Interviewer: The target is an HTH domain-containing protein from Flavobacteriales: MRIRTIQKLIDLITQENTGNAKKISVLLGISERMVYKYLQILKQDFNAPVVFCRKKNSYVYTEKGNLNLYWQKK

The starting antibody Fv, with heavy (HC) and light (LC) chains each numbered sequentially, is: VH: EVQLVESGGGLVQPGGSLRLSCAASGFSISSYSIHWVRQSPGKGLEWVARILLIRGITRYADSVKGRFTISADTSKNTAYLQMNSLRAEDTAIYYCSRSDYERMYALDYWGQGTLVTVSS VL: DIQMTQSPILLSASVGDRVTITCRASQDINDFLAWYQQRTNGSPRLLIYSADDLHSGVPSRFSGSRSGTDFTLTISSLQPEDEADYYCQQTGSIPYTFGAGTKVEIK

Structure prediction before any mutation:
């Protein structure tokens, strides 16, 4: 998992400015398959309430909240 | 070599308690999700619980919520499943296994299993 | 809960045959499906993850594919050591449900 890339995805979702998975793929320079993988990790392990909103043409959060990335020092 | 070894299974009466251990070697449990999966003739393979220490995450199947607790001790490189209020339907072989994000929660190594029998 | 419907329950084939096992998800799980092999008296062993990615150390005669919510495990040329039970598992949402299994027998 690339921390810079997933952080950029988190920021785009927060701004409601992602486009669909194909657009995110182009913006982040990753495959569409990897876009769906990152979205799944956000949902399952970060408890992110992310859905695609057709009206806004963006992934959005359905609840107020913050996502924090961290790593564990050895 | 990656290895997972379950222990603590046995015969217990309904309503009783049992604690399973999953001793890991060849990797650090702090870096992976550790899962418990059980297998019985009646229900086949059934996912039970997952822990990911680095995120502070625990997840449970609805059938065991409130009765089972997954935990881990990094100093012993060991995960645990505390099973309380045991029922006959909890009778199974219990496996521990691990997953990572690269394999999107698929279970890449499994232990040999430990048998739990819940009977009067 | 997402149900995984696996077929056939029992498959009998000869060494060298092409073998196909199917698993259908009750709802969209994207590519988040794994295939496992379990030999008699053994623990499950990962074969395929993410629907079509071959796990390290698994022979190349094993492959996976996806069409919508239908997933297929293929053994291109069945070997004697492939006699086992095979299970699919979805990892798209909790609980991570398994199929009921397919027993593969050598004639």

Designer: Every structure and effect on binding here is computed, not measured.

Interviewer: Would LC N30E/S50Y be a gain or a loss for binding?

Designer: A predicted loss. LC Glu30 still rests against target Tyr36, but LC Tyr50 trades a backbone hydrogen bond to target Arg33 for packing. A bulky ring may fit poorly where LC aspartates gather around that arginine.

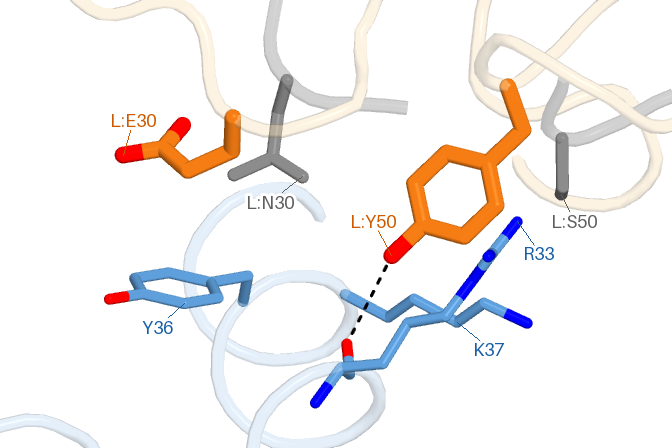
LC N30E/S50Y, old side chains gray and new ones orange, with target Arg33, Tyr36 and Lys37 in blue. Here and below, any dashes link polar atoms that lie close in one sampled model; the discussion ignores those that don't recur across predictions.

Interviewer: Does HC Y101N with LC F32Q make the binder less effective?

Designer: Yes, less effective in the prediction. HC Asn101 keeps target Ile41 but loses Met1 and Asp45, while LC Gln32 keeps target Gln40 but loses Tyr36 and Lys37. These smaller polar side chains apparently cover less surface than the rings.

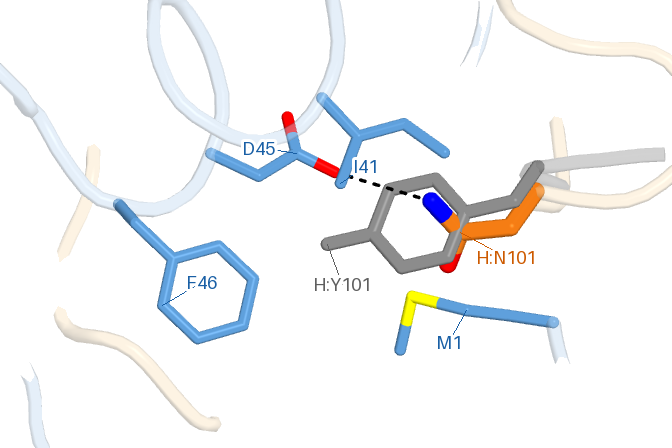
HC Y101N with target Met1, Ile41 and Asp45.

Interviewer: Would you expect HC Y105N with LC S50Y to help engagement?

Designer: No, it is expected to hinder engagement greatly. The swaps remove HC Tyr105, which lies against target Gln44 and hydrogen-bonds to Asp45, and LC Ser50, a partner of target Arg33. The mutant cannot be placed reliably, so its contacts are unknown.

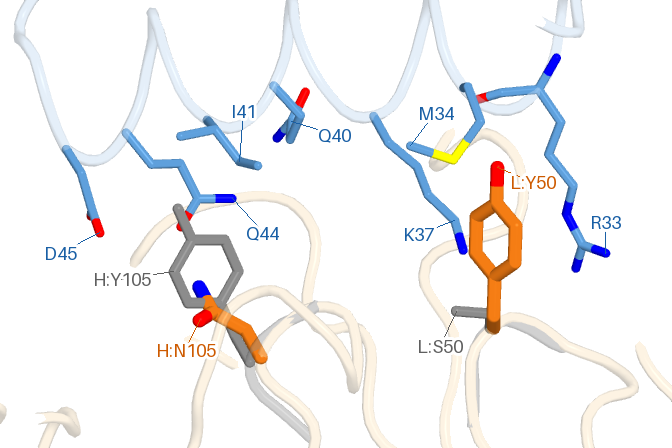
HC Y105N and LC S50Y laid onto the earlier pose, with target Arg33, Gln44 and Asp45.

Interviewer: Does HC I54S with LC I94Y cost us anything?

Designer: No, it gains predicted binding and becomes the running best. Neither isoleucine touches the target consistently, nor does LC Tyr94, and HC Ser54 only grazes target Gln72. Elsewhere, HC Arg50 gains target Gln44, and HC Leu52 meets target Asp45 as HC Tyr101 leaves it. These shifts don't clearly explain the gain.

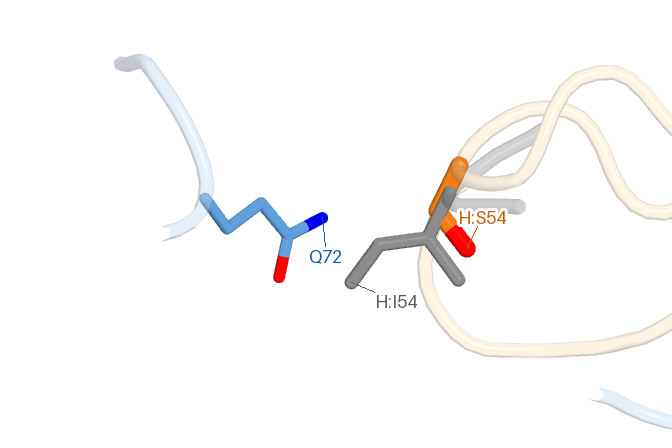
HC I54S with target Gln72, the old binder laid onto the new pose.

Interviewer: Would HC R59K with LC F32L be a gain or a loss?

Designer: Neither, as modelled, so the running best stays. HC Lys59 preserves the hydrogen bond to target Asn47. LC Leu32 keeps target Gln40 but lets go of Tyr36, which seems tolerable here.

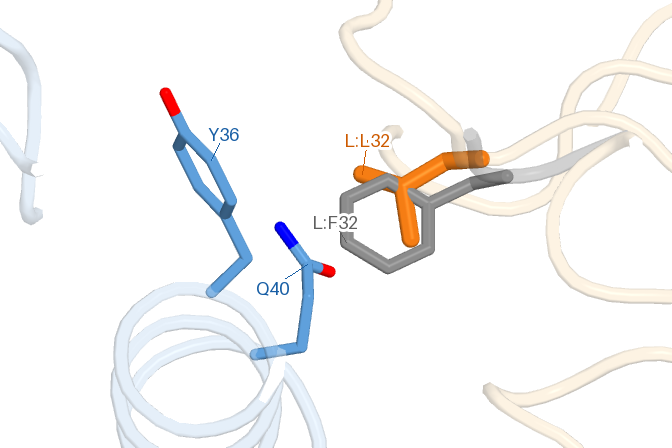
LC F32L with target Tyr36 and Gln40.

Interviewer: Does HC S54A/R55I render the binder less effective?

Designer: Yes, predicted binding is far weaker. HC Ala54 loses the faint touch on target Gln72. HC Ile55 sits against target Asp45 and Phe46 but cannot make arginine's hydrogen bond to the Asp45 backbone. Both swaps remove polar groups, and either could be responsible.

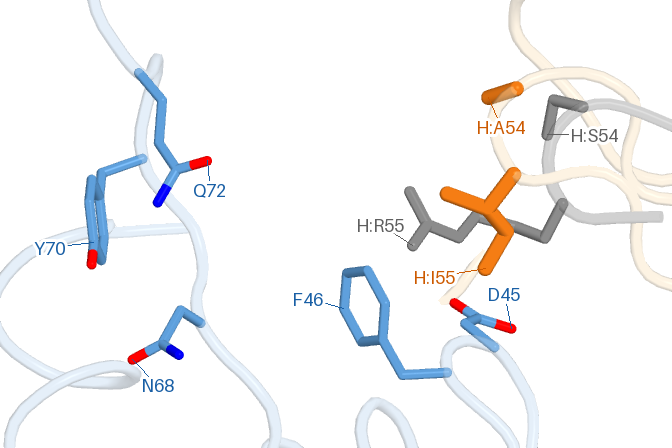
HC S54A/R55I with target Asp45, Phe46 and Gln72.

Interviewer: Would you expect HC M104F with LC N30H to help?

Designer: Yes, it is predicted to help, and both swaps carry forward. HC Phe104 keeps methionine's contact with target Lys37 and adds Arg33, while LC His30 stays against target Tyr36. A flat ring plausibly suits the long stems of arginine and lysine, though the histidine may contribute too.

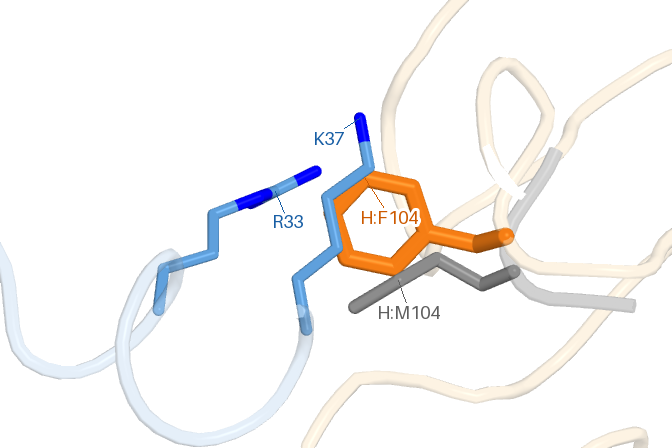
HC M104F with target Arg33 and Lys37.

Interviewer: Does HC R55G/Y101Q cost us any binding?

Designer: No, computed binding holds, and the running best stands. HC Gly55 gives up target Phe46 and only brushes Asp45. HC Gln101 keeps target Ile41 and exchanges Met1 for Lys37. A new salt bridge from HC Glu102 to that lysine may compensate.

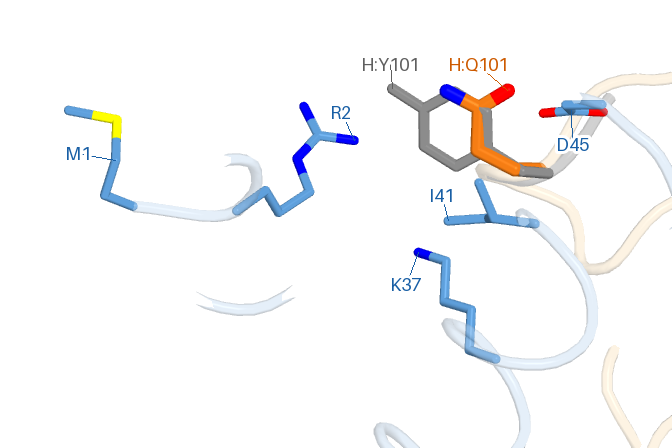
HC Y101Q with target Met1, Lys37 and Ile41.

Interviewer: Is HC T58I with LC G92F a gain or a loss?

Designer: A predicted gain, making this mutant the running best. LC Phe92 retains glycine's backbone hydrogen bonds to target Gln40 and Gln44 and now also presses against Gln40. HC position 58 has no stable contact either way, while HC Glu102 gains a salt bridge to target Lys37. The added packing may help, but neither swap appears alone.

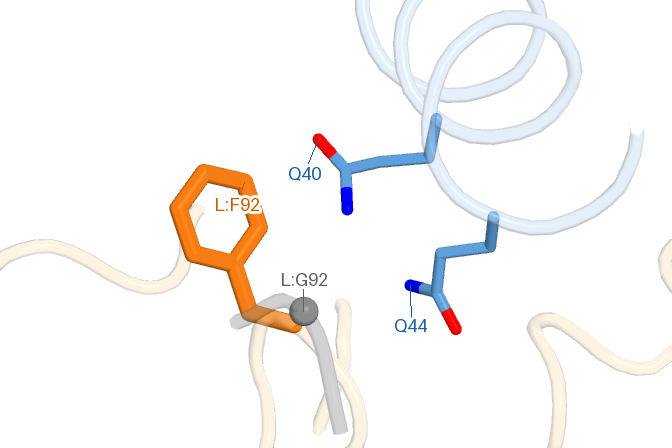
LC G92F with target Gln40 and Gln44.

Interviewer: Does LC F32I/D53S make the binder less effective?

Designer: Yes, less effective as modelled. LC Ile32 keeps target Gln40 but loses Tyr36. LC Ser53 replaces a salt bridge to target Arg33 with a hydrogen bond, and LC Asp31 and Ser50 also lose contacts there. Both patches appear to loosen.

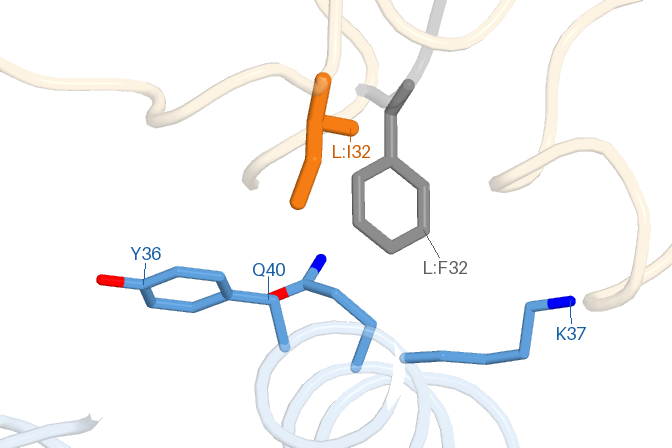
LC F32I with target Tyr36, Lys37 and Gln40.

Interviewer: Would you expect HC Y105F with LC D53E to help engagement?

Designer: No, predicted engagement seems unaffected, so neither swap is kept. HC Phe105 loses tyrosine's hydrogen bonds yet still nestles against target Gln40, Gln44 and Asp45. LC Glu53 preserves the salt bridge to target Arg33. I infer that the ring matters more than its hydroxyl.

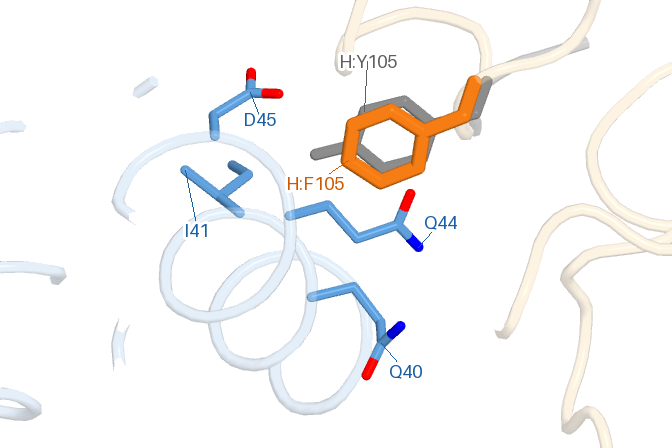
HC Y105F with target Gln40, Gln44 and Asp45.

Interviewer: Does HC L52F with LC F32W cost us anything?

Designer: Yes, a great deal of predicted binding. HC Phe52 touches target Asp45 as leucine does, while LC Trp32 keeps target Gln40 but shifts from Tyr36 to Lys37. HC Phe104 and LC Asp31 lose their packing against target Arg33, so the extra bulk may disturb neighbouring contacts.

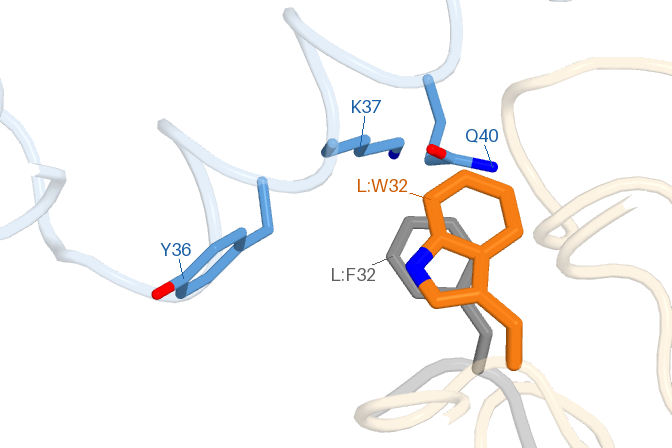
LC F32W with target Tyr36, Lys37 and Gln40.

Interviewer: Would HC F104L with LC F32L be a gain or a loss?

Designer: A large predicted loss. HC Leu104 keeps target Lys37 but loses Arg33, LC Leu32 loses target Tyr36, and LC Phe92 loses its hydrogen bond to target Gln40. Since an earlier mutant tolerates LC F32L, suspicion falls on HC F104L or on removing both rings, though the background also differs.

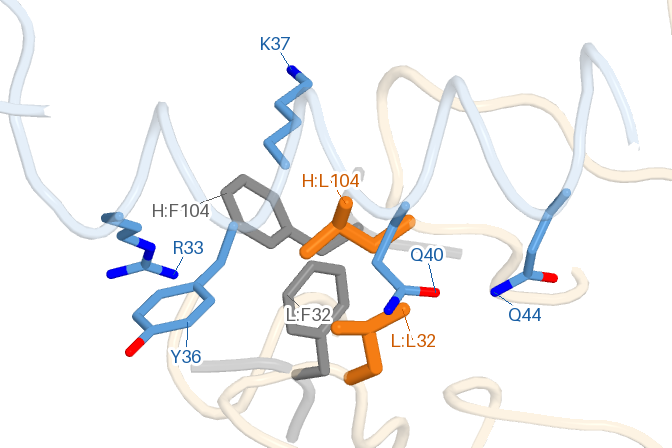
HC F104L and LC F32L with target Arg33, Tyr36, Lys37 and Gln40.

Interviewer: Does HC Y101F with LC D53Y render the binder less effective?

Designer: No, it is predicted to be about equally effective, and the running best stays. HC Phe101 keeps target Met1 and Ile41 and adds Lys37. LC Tyr53 leans on target Arg33 without the salt bridge, suggesting that this particular charge is replaceable.

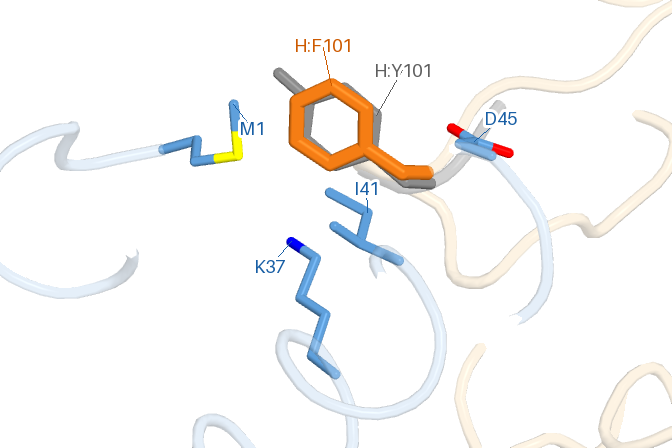
HC Y101F with target Met1, Lys37 and Ile41.

Interviewer: Would you expect HC I57V/Y101W to help?

Designer: No, modelled engagement is about the same, so neither is kept. The shorter HC Val57 keeps target Asp45 but loses Asn47. HC Trp101 adds target Lys37 to Met1 and Ile41, while HC Glu102 loses its salt bridge to that lysine. The changes may cancel.

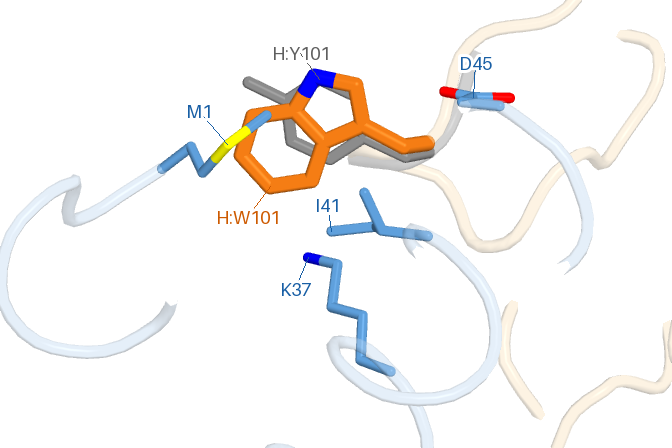
HC Y101W with target Met1, Lys37 and Ile41.

Interviewer: Which design comes out best overall?

Designer: The one carrying HC I54S/T58I/M104F and LC N30H/G92F/I94Y. It is predicted to bind far better than the start, with a confidently modelled interface: VH: EVQLVESGGGLVQPGGSLRLSCAASGFSISSYSIHWVRQSPGKGLEWVARILLSRGIIRYADSVKGRFTISADTSKNTAYLQMNSLRAEDTAIYYCSRSDYERFYALDYWGQGTLVTVSS VL: DIQMTQSPILLSASVGDRVTITCRASQDIHDFLAWYQQRTNGSPRLLIYSADDLHSGVPSRFSGSRSGTDFTLTISSLQPEDEADYYCQQTFSYPYTFGAGTKVEIK

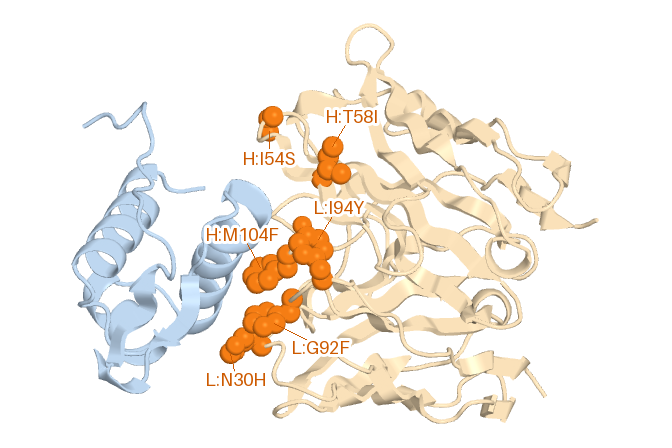
The final complex, target pale blue and binder pale orange, with side chains that differ from the start as orange spheres.

Interviewer: What does this target want from a binder?

Designer: The predictions favor rings along its helical face, with complementary charges at either end. That means HC Phe104 against target Arg33 and Lys37, LC Phe32 against target Tyr36 and Gln40, LC Phe92 against target Gln40, and tyrosine or phenylalanine at HC 105 over target Gln44 and Asp45. LC Asp31, Asp52 and Asp53 surround target Arg33, while HC Arg50 pairs with target Asp45. LC Tyr96 and the backbone of LC 91 and 92 hydrogen-bond to target Gln44.

HC 101, beside target Ile41, seems more forgiving, accepting other aromatics or glutamine, and LC 53 accepts glutamate or tyrosine. The predictions disfavor mutants with tyrosine at LC 50, asparagine at HC 101 or 105, leucine at HC 104, HC S54A/R55I, or added bulk at HC 52 and LC 32 together. No mutant replacing LC Phe32 comes out ahead. Because the swaps come in pairs, each single-position preference remains an inference.